# Designing a minibinder against a PqqD family protein

The target, a PqqD family protein from unclassified Elusimicrobiota: MKIKRNNKLPWRVIDDTVYIVNPASSYLYSLNPLGRRIWDLISKPVTLEFIIDKLYSEYDVDKETLKDDIEEFFRIMGTHHLIAN

The starting binder, 70 residues long: MNNKLSKKEKKEIRKKIRKKGGKELLKFIEKLIKEAKKRAKEKGRTPEEEFEELLNELGDYIKYKDIDIQ

Predicted structure:
């Protein structure tokens, strides 16, 4: 399964932070710099495995910890409709 | 020093949310970040602290969620 941005939502990068708006709910979301890196990676549809492998190559972290954090990040993003598949 | 949004400013935010949705809100958020930087410099605080205080003033009109990954 591939993951991509929900392209219906306006967003902007301000000072290395992504801000995303859901106009229907009046929610404002922010993503920290690692979340922004993930946001960049999902500008096109990609698999979860691609994202994990890419970030593992870029960051000095334990792979299982990284996998768990990425999975939770996408669970939250999905709950708020910030991603599509 | 006035750390709180005025009644007029809150009313304008409400209009922007109703009228234009996300694009106008993002423009306003960029302006809030600029104001937060100004206040942070004046107070010797971080811009992030000041931005969060300004957003807390908007809690009734904008819901905010910081989605962090460590």
């Amino acid at each position: 399964m591939k993951i991509k941005r929900n392209n219906k939502l306006p967003w902007r990068v301000i000072d290395d932070t992504v801000y995303i708006v859901n106009p229907a709910s009046s929610y404002l979301y922010s993503l920290n710099p690692l979340g922004r890196r993930i946001w960049d990676l999902i500008s096109k549809p990609v698999t979860l495995e691609f994202i994990i492998d890419k970030l593992y190559s870029e960051y000095d972290v334990d792979k299982e910890t990284l996998k768990d954090d990425i999975e939770e990040f996408f669970r939250i993003m999905g709950t708020h409709h910030l991603i599509a598949n | 020093m006035n750390n709180k949004l005025s009644k007029k400013e809150k009313k304008e935010i409400r209009k922007k949310i109703r009228k234009k949705g996300g694009k106008e809100l993002l423009k306003f958020i960029e302006k809030l970040i600029k104001e937060a930087k100004k206040r942070a410099k004046e107070k010797g605080r971080t811009p992030e602290e000041e931005f969060e205080e300004l957003l807390n003033e908007l809690g009734d009109y904008i819901k905010y969620k910081d989605i962090d990954i460590q």

The binder's second and third helices lie against target strands carrying Arg12, Ile14, Tyr19 and Leu28. Its one strand pairs with target residues 26 to 30, and its tail reaches the target helices around Leu34 and Phe73.

All structures and binding outcomes here are predictions, with no affinity measurements behind them. Each design makes changes to the parent sequence, the best binder so far.

## Design 1

If we change Ile33 to Val, Lys65 to Val and Asp66 to Glu, does the binder hold on any differently? Yes, it is predicted to hold better, and this becomes the parent sequence.

On the strand, Val65 keeps the backbone pairing and adds packing against target Tyr27 and His80. Valine suits strands, though its contribution is not isolated. Val33 keeps its helix contacts, while Glu66 loses a hydrogen bond to target Ser30.

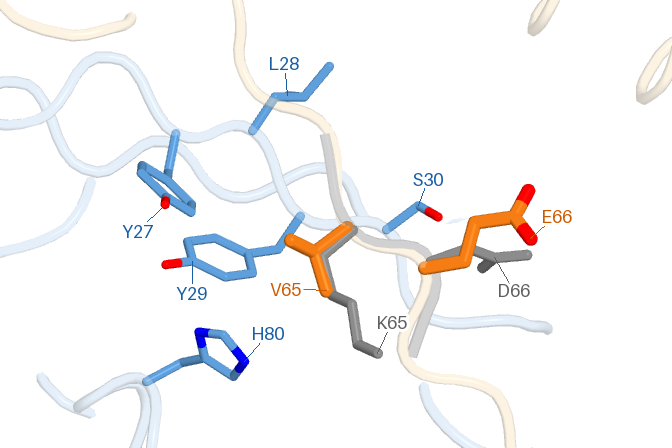
Lys65 to Val and Asp66 to Glu beside target Tyr27 to Ser30 and His80, with old side chains gray, new ones orange and target residues blue. Throughout, dashed lines are the polar contacts of just the one model drawn; only those that persist from model to model count as bonds in the text.

## Design 2

Do Lys27 to Arg and Phe51 to Gln improve binding? No, predicted binding is worse.

Phe51, on the third helix, packs against target Tyr19; glutamine offers a hydrogen bond instead, perhaps a poor trade for ring packing. Arg27 makes no lasting contact.

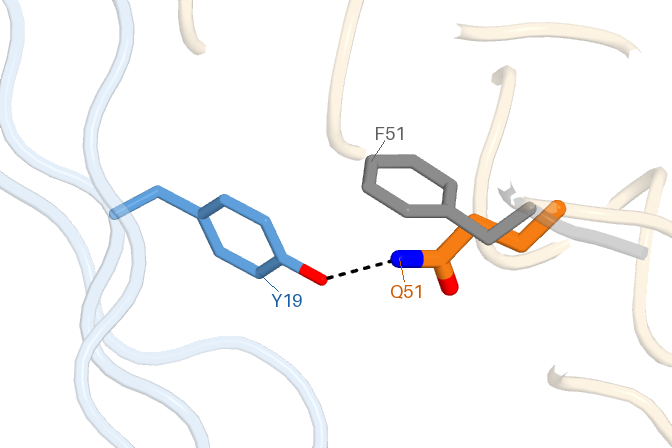
Phe51 to Gln beside target Tyr19.

## Design 3

Does binding get better or worse with Arg18 to Tyr, Ile29 to Met and Ile69 to Val? Worse, the prediction says.

In the tail, the shorter Val69 loses target Ile38, Asp69 and Ile70, probably underfilling a largely hydrophobic pocket. Met29 keeps its contacts, and Tyr18 gains a hydrogen bond to the backbone of target Ser26.

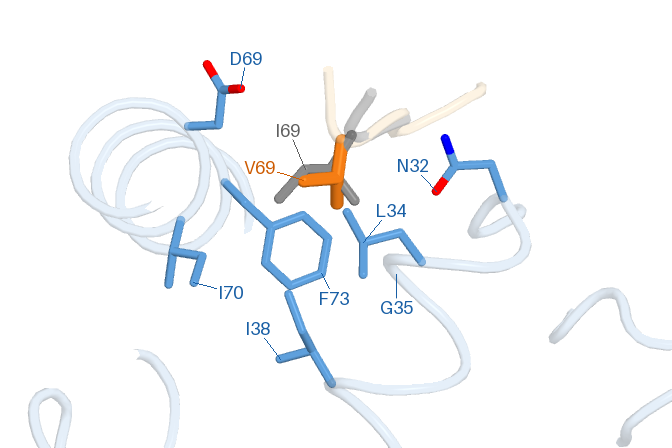
Ile69 to Val among target Leu34, Ile38, Asp69, Ile70 and Phe73.

## Design 4

What should we expect from Lys23 to Leu, Lys27 to Leu, Glu30 to Leu and Val65 to Phe? Far weaker predicted binding, with no reliable bound structure.

Leucine cannot replace the salt bridge from Glu30 to target Arg12, and Phe65 may crowd the strand. With four changes and no trustworthy structure, the cause stays open.

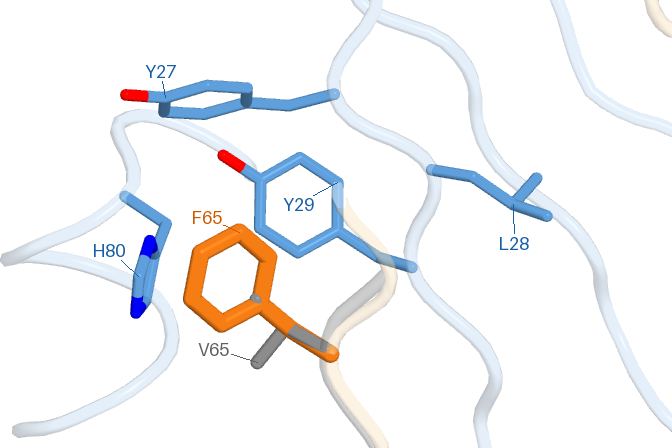
Val65 to Phe near target Tyr27, Tyr29 and His80.

## Design 5

With Leu26 to Val, Leu55 to Glu, Tyr64 to Arg and Gln70 to Met, does the grip change? Yes, the modelled grip is far weaker.

Val26, on the second helix, loses target Trp11, Arg12 and Tyr19. Glu55 and Arg64 both give up packing on target Leu28, a nonpolar side chain ill suited to charged neighbours. These losses plausibly outweigh Met70's new packing at the tail.

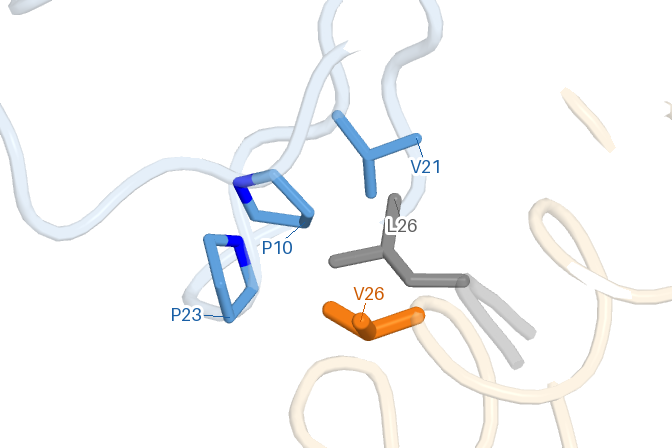
Leu26 to Val near target Pro10, Val21 and Pro23, with the old binder laid onto the new pose.

## Design 6

Do Leu26 to Pro, Lys63 to Ala, Ile67 to Phe and Ile69 to Val help? No, predicted binding is far worse, and no dependable complex emerges.

Proline may disrupt the second helix, and Phe67 may be too bulky where isoleucine fits against target Leu31, Phe73, Ile76 and Met77. Positions 63 and 69 also shrink, so blame cannot be assigned.

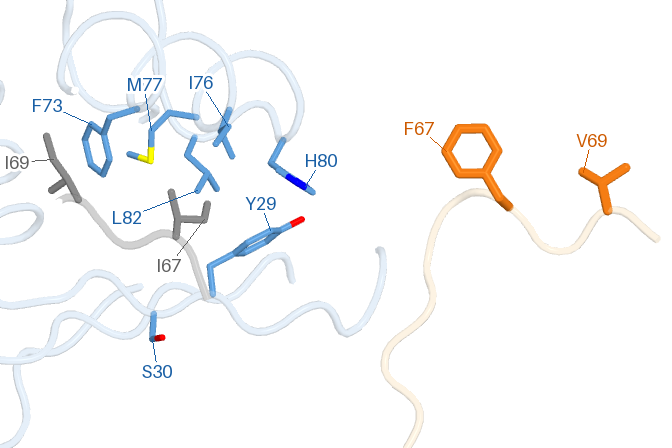
Ile67 to Phe and Ile69 to Val, laid onto the earlier pose, near target Tyr29, Phe73, Ile76 and Met77.

## Design 7

Is binding better or worse with Ile13 to Phe and Ile69 to Phe? Most likely neither, by the prediction, so the parent sequence stays.

Phe69 touches the same pocket residues as isoleucine and keeps the backbone hydrogen bond to target Asn32, suggesting room for a ring. Position 13 stays off the interface.

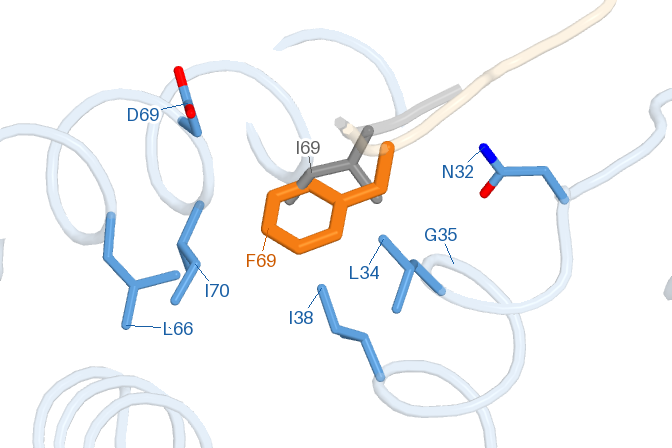
Ile69 to Phe among target Asn32, Leu34, Ile38 and Ile70.

## Design 8

How should Lys63 to Met and Ile67 to Val compare with the parent sequence? Binding is expected to be impaired.

Both strand positions keep their backbone pairing, and Met63 still packs on target Tyr27. Val67, one carbon shorter, loses target Tyr29 and may fill its hydrophobic patch less well.

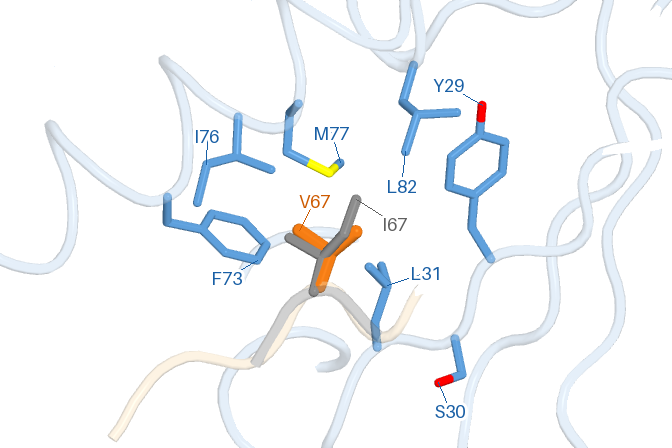
Ile67 to Val against target Tyr29, Leu31, Phe73, Ile76 and Met77.

## Design 9

If we change Glu30 to Gln and Lys37 to Tyr, does the binder hold differently? Yes, it is predicted to lose much of its hold.

Two salt bridges from the second helix disappear. Gln30 keeps only a hydrogen bond to target Arg12, and Tyr37 just grazes target Asp15. Charge pairing seems important, though the two losses cannot be separated.

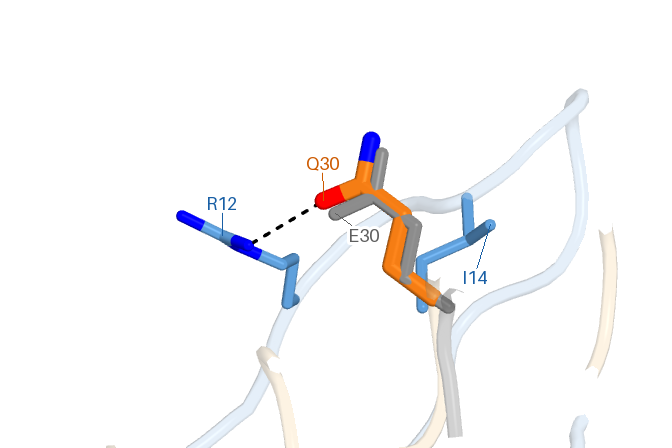
Glu30 to Gln beside target Arg12 and Ile14.

## Design 10

Do Gly21 to Lys, Ile29 to Arg, Val65 to Phe and Gln70 to Asn strengthen binding? No, computed binding is far worse, without a credible bound arrangement.

Arg29 puts a charge where isoleucine packs against target Tyr19 and Leu28. Phe65 also appears in design 4, but again has company, so both are only suspects.

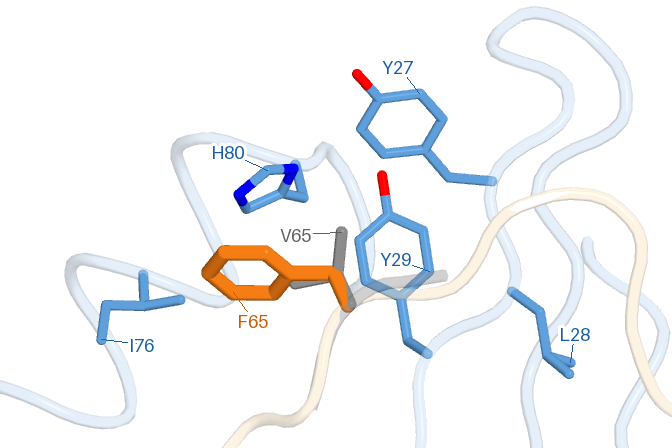
Val65 to Phe near target Tyr27, Tyr29, Ile76 and His80.

## Design 11

Which way does binding go with Leu26 to Phe, Lys37 to Arg, Phe51 to Trp and Glu66 to Gln? Down, according to the prediction.

The contacts hardly explain it. Phe26 keeps leucine's partners, Arg37 keeps the salt bridge, and Trp51 adds a hydrogen bond to target Tyr19. Binder Val33 loses that tyrosine, so the larger rings may disturb the fit.

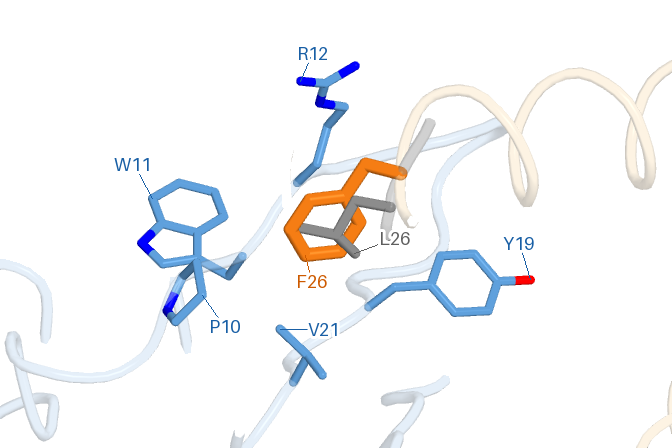
Leu26 to Phe against target Pro10, Trp11, Arg12, Tyr19 and Val21.

## Design 12

What is expected from Gly21 to Asn and Lys27 to Asp? Improved predicted binding, making this the parent sequence.

Lys27 only brushes target Arg12, which shares its charge, whereas Asp27 forms a salt bridge with it. That is the likelier explanation, since loop position 21 has no lasting target contact either way.

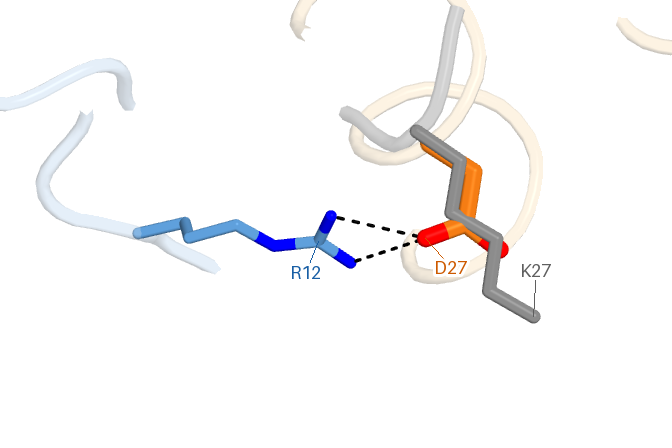
Lys27 to Asp beside target Arg12.

## Design 13

With Lys20 to Gln, Leu26 to Phe, Glu66 to Ala and Ile69 to Val, does the grip change? Yes, it is predicted to be far weaker.

Gln20 loses the loop's contacts with target Pro23 and Ala24. Val69 again falls short of target Ile38, Asp69 and Ile70, consistent with an underfilled pocket. Positions 26 and 66 keep their contacts.

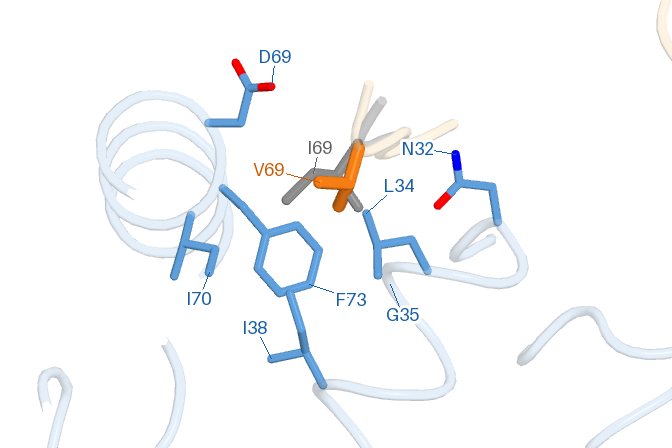
Ile69 to Val among target Leu34, Ile38, Asp69, Ile70 and Phe73.

## Design 14

Do Lys63 to Glu and Ile69 to His improve binding? No, modelled binding is worse.

Glu63 preserves the strand contacts. His69 loses target Ile38 and Ile70 and the backbone hydrogen bond to target Asn32. Since phenylalanine fits here, polarity seems a likelier problem than ring shape.

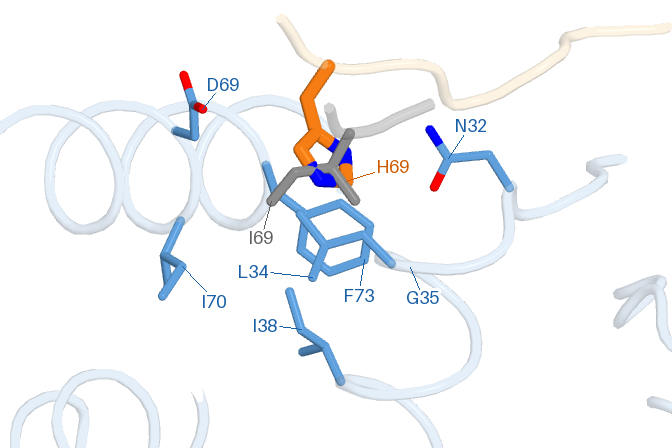
Ile69 to His among target Asn32, Leu34, Ile38, Ile70 and Phe73.

## Design 15

Is binding better or worse with Lys16 to Ala, Lys23 to Pro, Gly59 to Lys and Ile69 to Phe? Better, by the prediction, and all four carry forward.

Pro23 removes a positive charge close to target Arg12, plausibly easing repulsion, and sits early in the helix, where proline is often tolerated. Phe69 keeps isoleucine's contacts, as in design 7. Positions 16 and 59 remain off the interface.

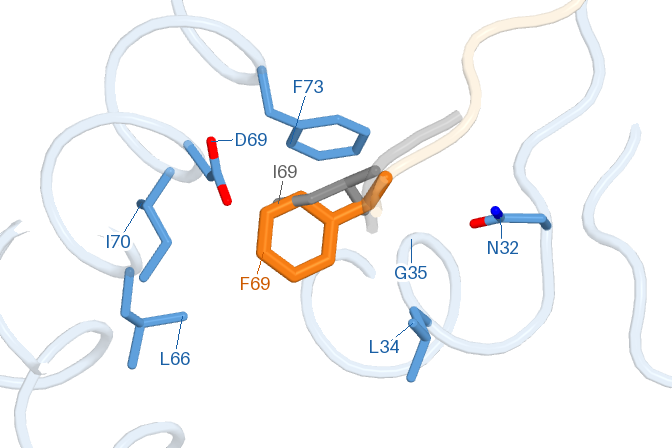
Ile69 to Phe among target Asn32, Leu34, Ile70 and Phe73.

## Design 16

What should follow from Glu9 to Phe, Ile13 to Phe, Arg14 to Lys and Ile17 to Val? Binding is expected to improve, and this becomes the parent sequence.

All four lie in the first helix, and only position 17 even grazes the target, at Ser26. Binder Ile62 gains packing on target Tyr27 and Leu28, so any effect is probably indirect.

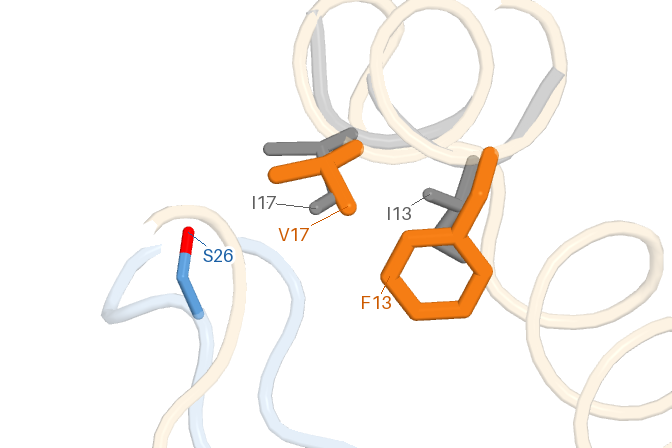
Ile17 to Val and Ile13 to Phe, with target Ser26.

## Design 17

If we change Lys14 to Arg, Tyr61 to Asp and Val65 to Lys, does the binder hold differently? Not really; the prediction is about the same, and the parent sequence stays.

Lys65 loses target Tyr27 but keeps the backbone pairing and packs on target Tyr29 and His80, so valine appears dispensable. Positions 14 and 61 have little or no target contact.

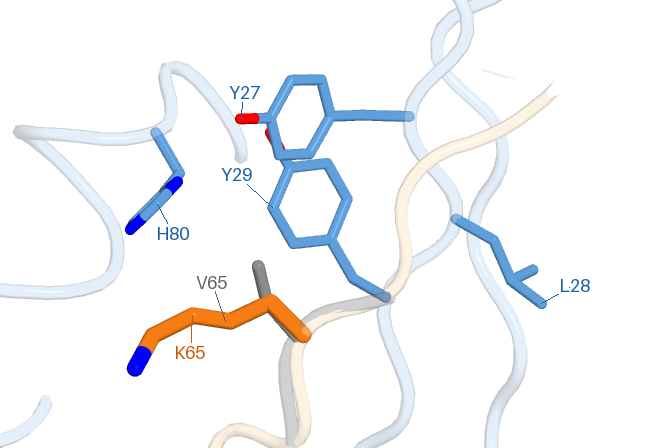
Val65 to Lys beside target Tyr27, Tyr29 and His80.

## Design 18

Do Lys20 to Ile, Phe51 to Glu and Val65 to Leu help? No, predicted binding is far worse, with no convincing complex.

Glu51 puts a charge where a ring packs against target Tyr19, echoing design 2. The loop and strand changes may contribute too.

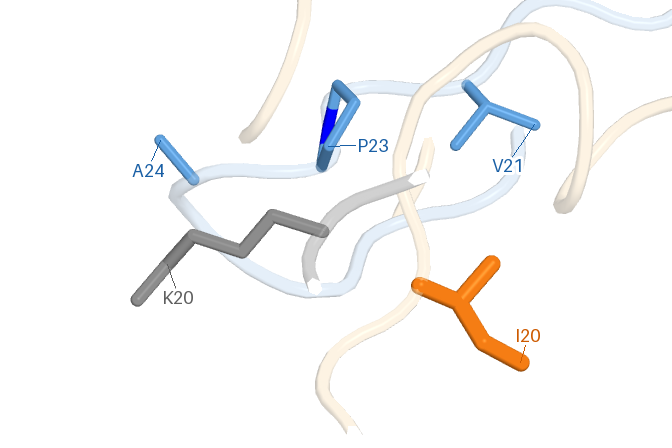
Lys20 to Ile, laid onto the earlier pose, near target Val21, Pro23 and Ala24.

## Design 19

Does binding rise or fall with Lys20 to Glu, Tyr61 to Asp, Glu66 to Gln and Asp68 to Gly? Most likely neither, in the prediction, so the parent sequence stays.

Glu20 still packs on target Pro23 and Ala24 despite its reversed charge. Positions 61 and 66 remain marginal. Gly68 gives up packing on target Asn32, while binder Ile67 gains a backbone hydrogen bond there, perhaps compensating.

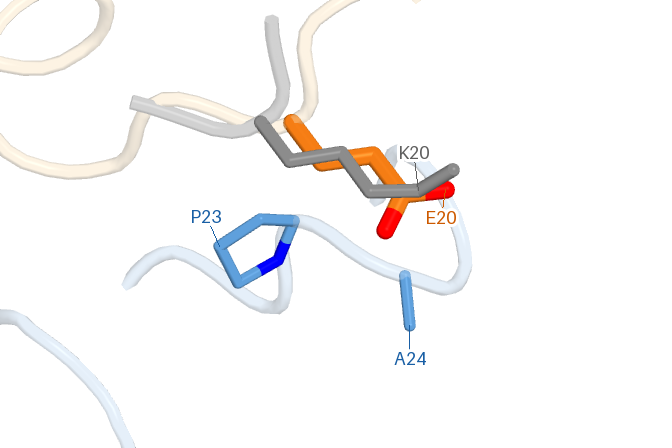
Lys20 to Glu beside target Pro23 and Ala24.

## What this target wants

The best binder is design 16: MNNKLSKKFKKEFKKAVRKKNGPELLDFIEKLVKEAKKRAKEKGRTPEEEFEELLNELKDYIKYVEIDFQ

It combines the changes from designs 1, 12, 15 and 16, and is predicted to bind far better than the start, with a confidently modelled interface.

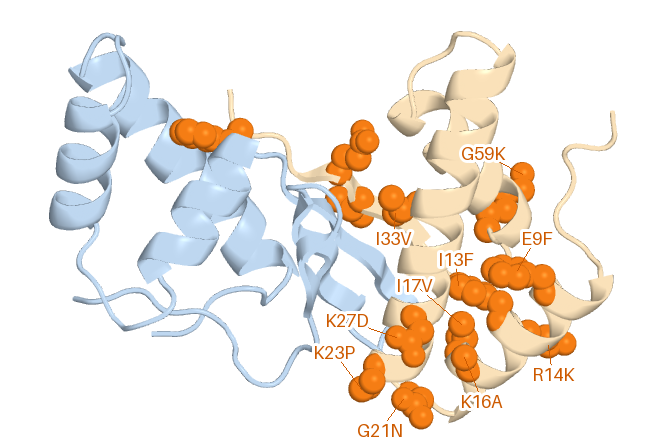
The final complex, with the target pale blue, the binder pale orange and side chains that differ from the start as orange spheres.

The predictions favor complementary charges along the binder's second helix: Asp27 and Glu30 facing target Arg12, and a positive residue at 37 facing target Asp15. Positive charges at binder positions 23 and 27 seem best avoided.

They also favor well-fitted hydrophobic side chains at binder Leu26, Ile29, Phe51 and Leu55, which together cover target Tyr19, Val21 and Leu28. Designs putting polar residues at 29, 51 or 55, or larger rings at 26 or 51, all fare worse, though always alongside other changes.

The binder's strand should keep its backbone pairing with target Ser26, Leu28 and Ser30, with Tyr64 over target Leu28 and valine or lysine at 65 rather than phenylalanine or leucine. Toward the tail, the predictions favor isoleucine at 67 and isoleucine or phenylalanine at 69, filling the hydrophobic sites around target Phe73. Valine at either position, and histidine at 69, appear only in designs predicted to bind worse.